Editing a nanobody against ZraR

The target is the transcriptional regulatory protein ZraR from Candidatus Brocadiales.

Target sequence: MNEKVLVIDDTEIIVSLFKRFLLRQGYDISTAYSYHGAMAKMGNIEFDLVLTDIDLGEDKSGIDILKEVKRTNPACPVILCTGNPDILTMSEARRIGAYDCMYKPVNLETLSHRINSALGNKTVSDIL

Starting nanobody, numbered sequentially along the chain: EVQLVESGGGLVQAGGSLRLSCVASGINISNHRMAWYRQPPGNERDWVATIRGDRIFYADSVKGRFTVSRDNAKNTLYLQMNSLEPEDTATYYCWDRNNRIWGQGTLVTVSS

Folding the sequences together gives this model.
């Protein structure tokens, strides 16, 4: 019933903050702290949205998560998050299939707006 | 069977007010997450507000000017829009987030 959102960041405090905030908004939240943790969750749950940090402190990144989401569930919007604006522009993020890219520090009201926009603009082709 | 029908749109001068209605049929929306979105000409839908139980969440651009309410007896969601600006011109949609059902929209045009 509630939209299912996966929150991915290797920093536990950030994951906890986003989860607490988004639960108050009425989402069903799952969390992961690594690429492989995210793959495990996505193997068991079909998410309505994925929010992932780009830098996960390992060889695999949020870009790799984006690629896998678009391969297996192209209707699921992905919002990228990064502390380094030089890594990826918003225009480049959209070209590789992300719905949006946010720069740290993340304003929670802005995050809420971006998630709502992503969910409200899913394409009709995602419903057969 | 399940329908959401928006109404109350029209032409209004800047500074004016409108109240939009979203009448639901085929479902009871009193316990649903309901939302208002708007689509400016040539743009994506933009989130306006969400209501869940007693909690209402607003986009920053409409806080203090727009108010969402729900009349359970009429199975109707409202959007009261005050201090309207030309930038509020859009087709306004009601969305039942529980059922993922959109209304057909009602056009609001704000002239200067």
């Amino acid at each position: 019933m509630n939209e299912k959102v996966l929150v991915i960041d290797d920093t536990e405090i950030i994951v906890s903050l986003f989860k607490r905030f988004l639960l108050r908004q009425g989402y069903d939240i799952s969390t992961a702290y690594s690429y492989h943790g995210a793959m495990a969750k996505m193997g068991n749950i079909e998410f309505d949205l994925v929010l992932t940090d780009i830098d996960l402190g390992e060889d695999k990144s949020g870009i790799d998560i984006l690629k896998e989401v678009k391969r297996t569930n192209p209707a699921c919007p992905v919002i990228l998050c990064t502390g380094n604006p030089d890594i990826l522009t918003m225009s480049e993020a959209r070209r590789i299939g992300a719905y949006d890219c946010m720069y740290k520090p993340v304003n929670l009201e802005t995050l809420s707006h971006r998630i709502n926009s992503a969910l409200g603009n899913k394409t009709v082709s995602d419903i057969l | 069977e399940v329908q959401l029908v928006e109404s109350g749109g029209g032409l209004v001068q800047a500074g004016g007010s409108l109240r939009l209605s979203c009448v639901a049929s085929g479902i009871n929306i009193s316990n649903h997450r309901m939302a208002w979105y708007r689509q400016p000409p040539g743009n994506e839908r933009d989130w306006v507000a969400t209501i869940r139980g007693d909690r209402i969440f607003y986009a920053d651009s409409v806080k203090g000017r727009f108010t969402v309410s729900r009349d359970n007896a009429k199975n109707t969601l409202y959007l009261q829009m005050n201090s309207l600006e030309p930038e509020d011109t859009a087709t306004y949609y009601c969305w039942d987030r529980n059922n993922r059902i959109w209304g057909q929209g009602t056009l609001v045009t704000v002239s200067s």

All structures and binding effects here are computed, and none is measured.

The first design combines N31D in CDR1 with I56A and A59P in CDR2: a better binder, by prediction. The binder's A59 only grazes the target's H113, whereas the proline ring rests against it, and the binder's R97 also settles against the target's E3. Positions 31 and 56 have no lasting contact before or after. A closer fit at H113 is a plausible explanation, though no single edit can take the credit. With all three edits, this becomes the working design.

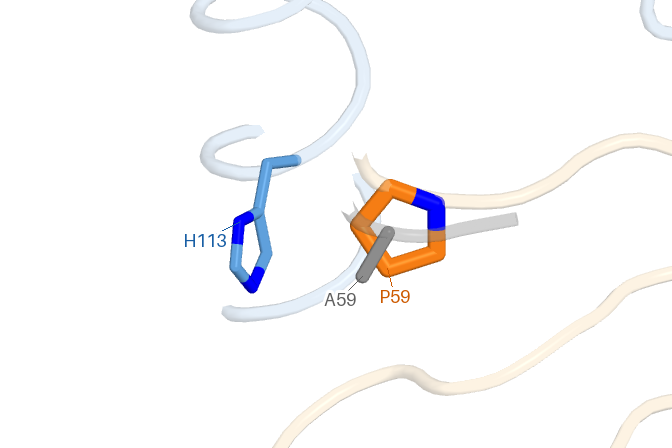
A59P beside the target's H113, with the old side chain in gray, the new one in orange and the target in blue. Only one of the repeated predictions is pictured each time, with dashes for its possible hydrogen bonds; only those that persist from model to model count as bonds in the text.

Introducing Y58D and P59Y into CDR2 sharply lowers the predicted affinity. In the working design, Y58 brushes the target's E109 and P59 lies against its H113, but the variant has no reliable modelled placement. Aspartate might be repelled by E109, or tyrosine might be too bulky for the space proline fills. Neither edit is kept.

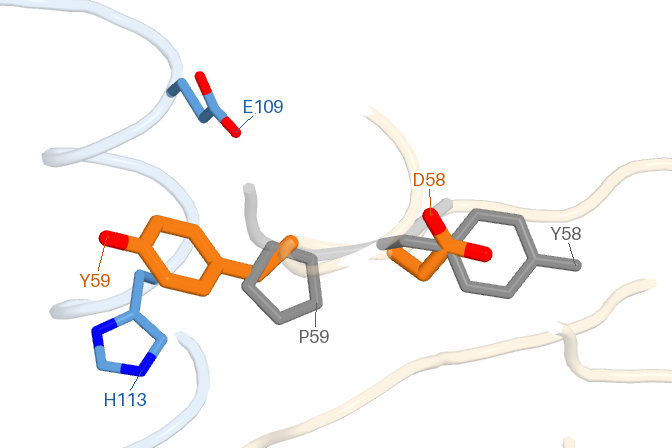
P59Y and Y58D with the target's E109 and H113.

The design with R33T in CDR1 and R97N in CDR3 is predicted to fall far short of the working design. Both arginines form salt bridges with the target's E3. R33 also meets the target's Q25 backbone and G26, while R97 hydrogen bonds to its Y27 and N116. The short, neutral replacements lack arginine's charge and reach, which may be why no convincing complex emerges. Both arginines stay.

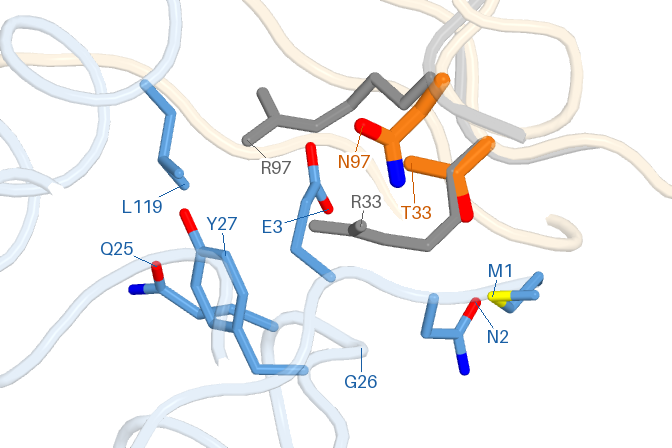
R97N and R33T, overlaid on the earlier pose near the target's E3, Q25, G26 and Y27.

I read R97K with R100T, both in CDR3, as a large loss for predicted binding. Lysine keeps the charge at 97 but lacks the flat guanidinium group that lets arginine hydrogen bond in several directions. Threonine cannot replace the salt bridge from R100 to the target's D48. Either could matter, and the variant's position on the target is too uncertain to say more. The working design stands.

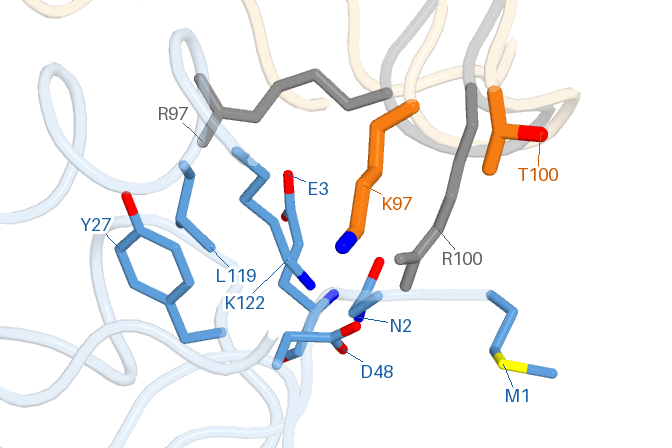
R97K and R100T, overlaid on the earlier pose near the target's E3, Y27, D48 and K122.

Next come T50L and F57T in CDR2, together with R97P: probably a far worse binder, as modelled. Beforehand, T50 skims the target's N116, F57 lies against its R24 and Q25, and R97 pairs with its E3. The new contacts cannot be assigned with confidence. The edits remove an aromatic surface and a charge, and proline may also bend CDR3, so there are several possible causes. All three are dropped.

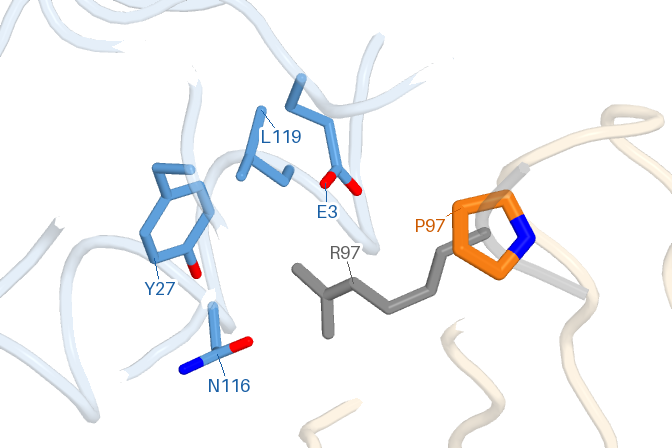
R97P, overlaid on the earlier pose near the target's E3, Y27, N116 and L119.

Introducing R55N in CDR2 and W95T in CDR3 raises the predicted affinity. R55 hydrogen bonds to the backbone of the target's R24 but also brings positive charges together, whereas neutral asparagine just grazes that residue. W95 rests on the target's L119 and G120, contacts that threonine gives up. Meanwhile, the binder's R33 takes over from R97 in hydrogen bonding to the target's Y27 and N116, and leans on Y27 as well. Relief of repulsion or this rearrangement may outweigh the lost contacts. Both edits enter the working design.

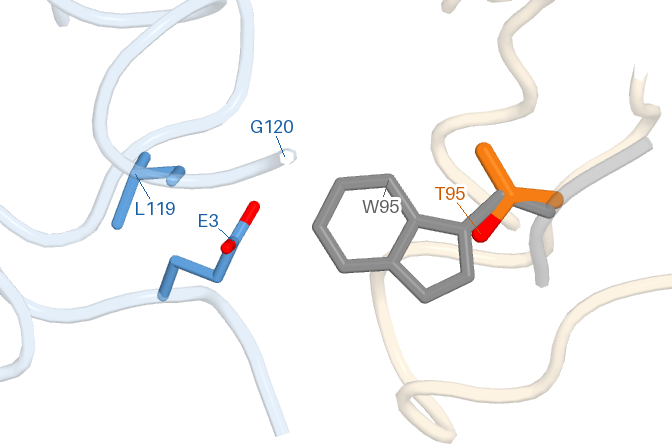
W95T with the target's E3, L119 and G120.

The R100L design underperforms the working design in computed binding. Leucine still lies against the target's E3, as arginine does, but the salt bridge to the target's D48 is gone. Because this edit comes alone, it suggests that nonpolar contact here cannot make up for a charge pair. R100 is retained.

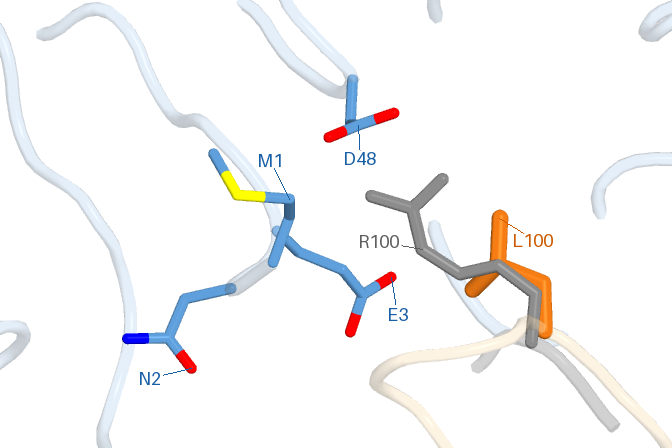
R100L with the target's M1, N2, E3 and D48.

The way I see it, pairing R33Q with Y58F is a heavy loss for modelled binding. Glutamine touches the target's E3 and hydrogen bonds to its M1 backbone, but lacks arginine's salt bridge to E3 and its links to G26, Y27 and N116. F58 loses tyrosine's faint contact with the target's E109. The binder's R52 now reaches the target's E3, Q25 and Y27, while the binder's E44 and N98 lose contacts with the target's N121 and N2. R52 appears to be a poor stand-in for R33, although Y58F may share the blame. The pair is set aside.

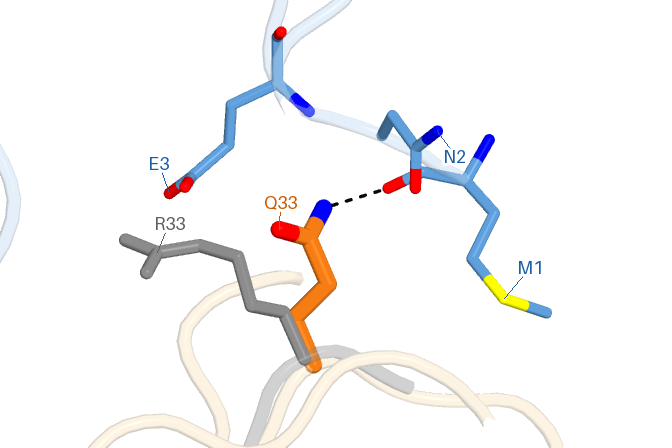
R33Q near the target's M1, N2 and E3, with the old binder overlaid on the new pose.

Now N55F: probably a neutral change in predicted binding. Asparagine scarcely reaches the target's R24, and phenylalanine finds no stable partner, although the binder's R52 gains a hydrogen bond to the R24 backbone. An aromatic ring seems to add little when it has nothing to rest on. The working design keeps N55.

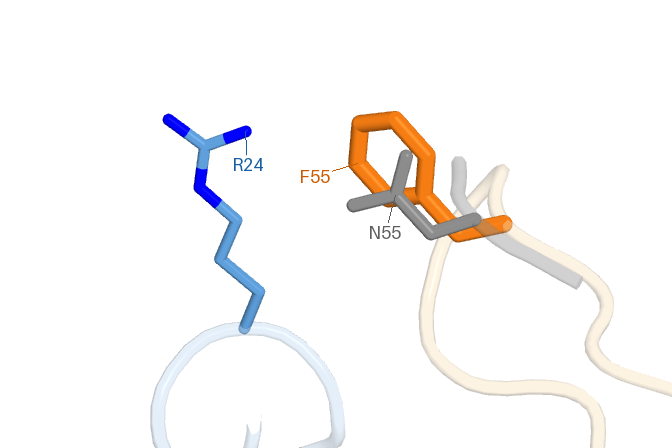
N55F beside the target's R24.

Introducing N99S into CDR3 leaves the expected affinity about the same. Neither asparagine nor serine holds a contact with the target, so exchanging these small polar residues plausibly leaves the interface undisturbed. The edit is not carried forward.

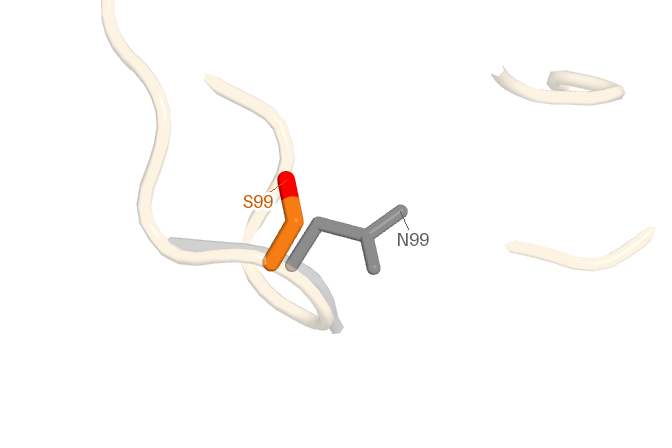
N99S, with no target residue near enough to be drawn.

With R52I and N98S, the next design is predicted to bind less well than the working design. Isoleucine, like arginine, only brushes the target's Q25 and G26. In CDR3, N98 hydrogen bonds to the target's N2, whereas the shorter serine merely grazes M1 and N2. That lost bond is the most visible explanation, but the effects of the edits are not separated here. Neither is adopted.

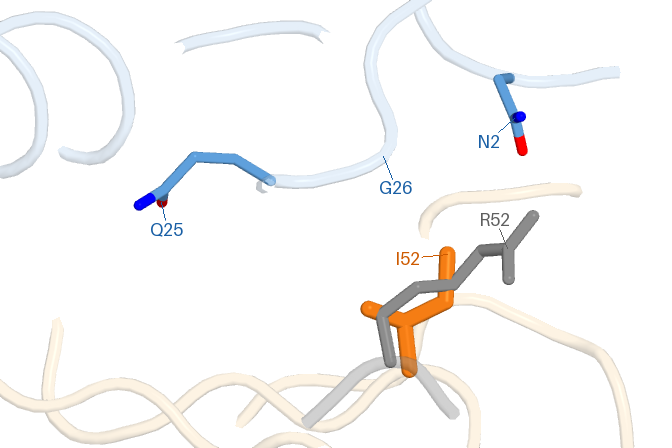
R52I with the target's N2, Q25 and G26.

To my eye, R100P is a major loss for predicted binding. Proline keeps neither arginine's salt bridge to the target's D48 nor its contact with E3. Other contacts shift too: the binder's R33 leaves the target's Y27, while the binder's R97 and T50 gain hydrogen bonds to Y27 and N116, respectively. Proline may reshape the loop as well as remove the charge, which would explain why it fares worse than leucine. R100 stays.

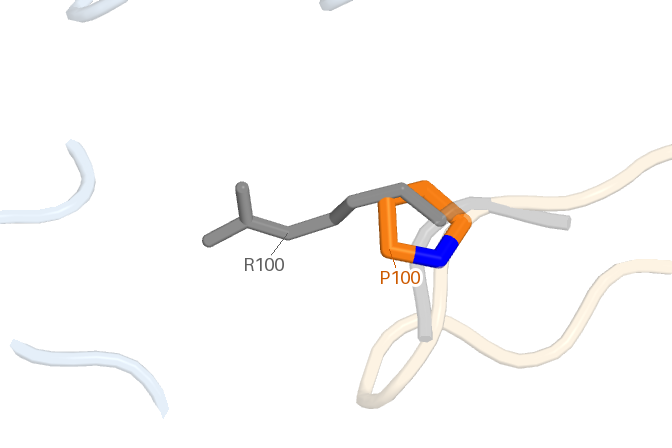
R100P, with the old binder overlaid on the new pose and no target residue near enough to be drawn.

Then R97K with R100Y: a much weaker binder, according to the prediction. The arginines pair with the target's E3 and D48, and without them no dependable bound arrangement is found. Tyrosine offers bulk but no positive charge for D48. As before, lysine at 97 arrives with an edit at 100, so its own cost is unknown. The working design is unchanged.

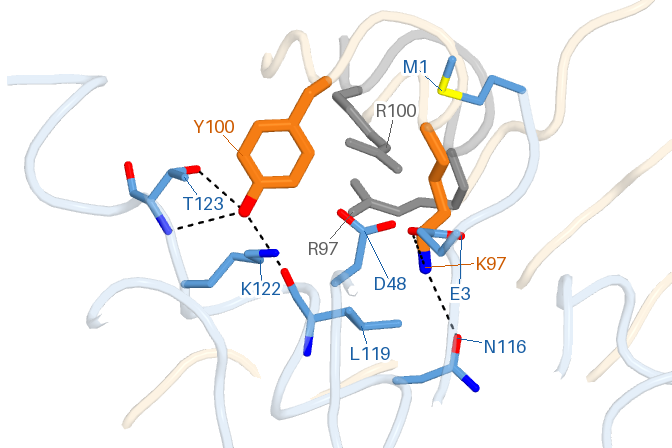
R100Y and R97K with target residues including E3, D48, L119 and K122.

Introducing R97L by itself greatly reduces the computed affinity. Arginine both lies against the target's E3 and pairs with its charge, while the leucine variant cannot be placed reliably. This isolates position 97 and suggests that a long, positive side chain there helps anchor the binder. The edit is discarded.

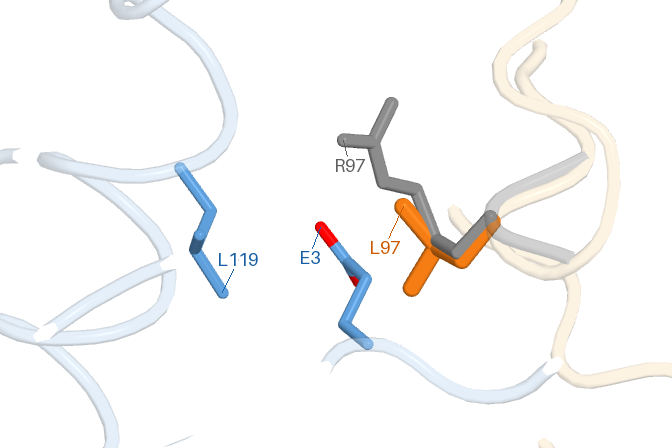
R97L, overlaid on the earlier pose near the target's E3 and L119.

The design carrying T50W and R52P trails the working design by a wide margin in predicted binding. T50 only skims the target's N116, and R52 its Q25 and G26, so the old contacts hardly explain the drop, and the new ones are uncertain. Tryptophan may crowd the interface, or proline may distort CDR2. Both edits are left behind.

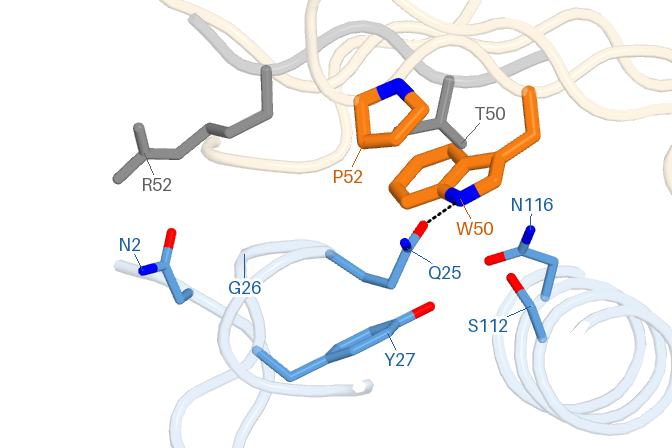
T50W and R52P with target residues including Q25, G26, Y27 and N116.

I take G53D, N55R and P59A together as a steep loss for expected binding. The restored R55 presses against the target's R24, bringing like charges together again, and alanine loosens the contact with the target's H113. Position 53 has no lasting contact either way, while the binder's R100 ends up near the target's positive K122. This fits the earlier readings of positions 55 and 59, though replacing a flexible glycine could also strain CDR2. None of the edits is kept.

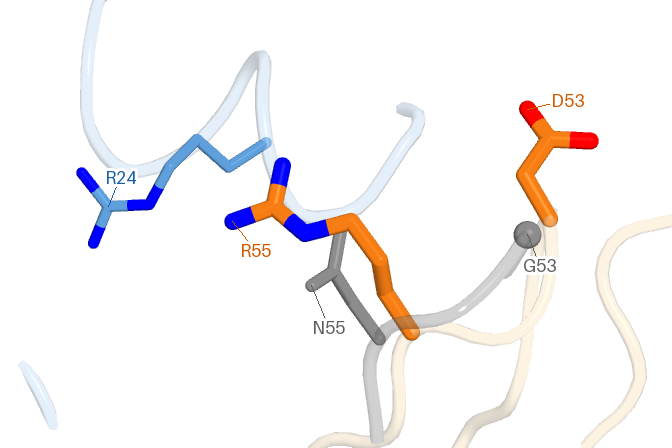
N55R and G53D with the target's R24.

Consider R52V on its own: probably a better binder, as computed. Valine grazes the target's Q25 and G26 just as arginine does, so the contacts do not explain the gain. A compact side chain might steady CDR2. Similar isoleucine appears in a design that fares worse, but there it comes with N98S, just as proline comes with T50W. R52V joins the working design.

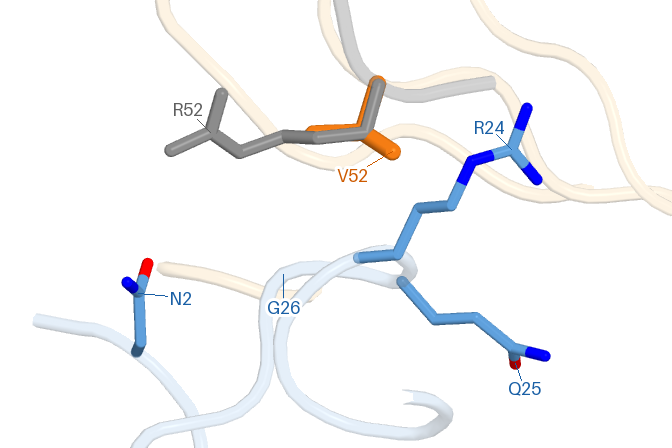
R52V with the target's N2, R24, Q25 and G26.

The best design overall carries N31D, R52V, R55N, I56A, A59P and W95T. It is predicted to bind far better than the starting nanobody, with moderate confidence in the modelled interface.

Final sequence: EVQLVESGGGLVQAGGSLRLSCVASGINISDHRMAWYRQPPGNERDWVATIVGDNAFYPDSVKGRFTVSRDNAKNTLYLQMNSLEPEDTATYYCTDRNNRIWGQGTLVTVSS

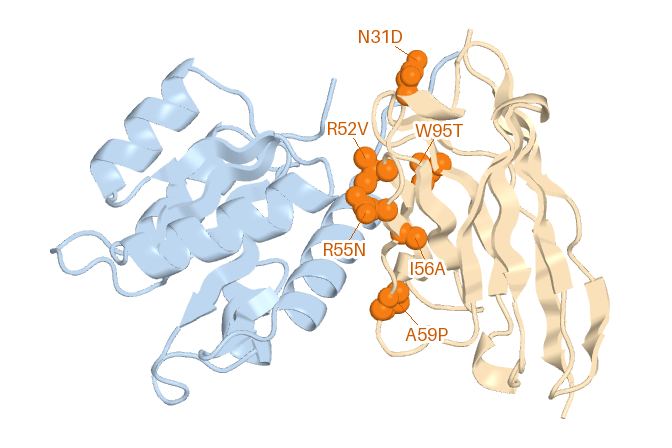
The whole final complex, with the target in pale blue, the binder in pale orange and the side chains that differ from the start as orange spheres.

Against this target, the predictions favor arginines facing the acidic residues E3 and D48. The binder's R33 and R97 pair with E3, and its R100 pairs with D48. Single edits support arginine at 97 and 100. The case for R33, which also hydrogen bonds to the target's Q25 backbone, Y27 and N116, rests on combined edits, as does the case for N98 as a hydrogen bond partner for the target's N2.

The binder's framework covers a helical stretch of the target. Aromatic Y37, W47 and W102 lie over the target's H113, N116 and G120. The binder's D46 hydrogen bonds to H113, its K63 pairs with the target's E109, and its E44 and R45 meet the target's N121. These positions go unedited, so their preferences are untested. In CDR2, the predictions favor valine at 52 and, less certainly, a neutral residue at 55 beside the target's R24, an aromatic at 57 against R24 and Q25, and proline at 59 against H113. Position 95 can do without a large aromatic.

The predictions argue against removing the arginines that meet E3 and D48, putting proline at 100, and probably placing positive charge beside the target's R24. Designs with bulkier residues at 50 or 59 also fare poorly, although those edits always come with others.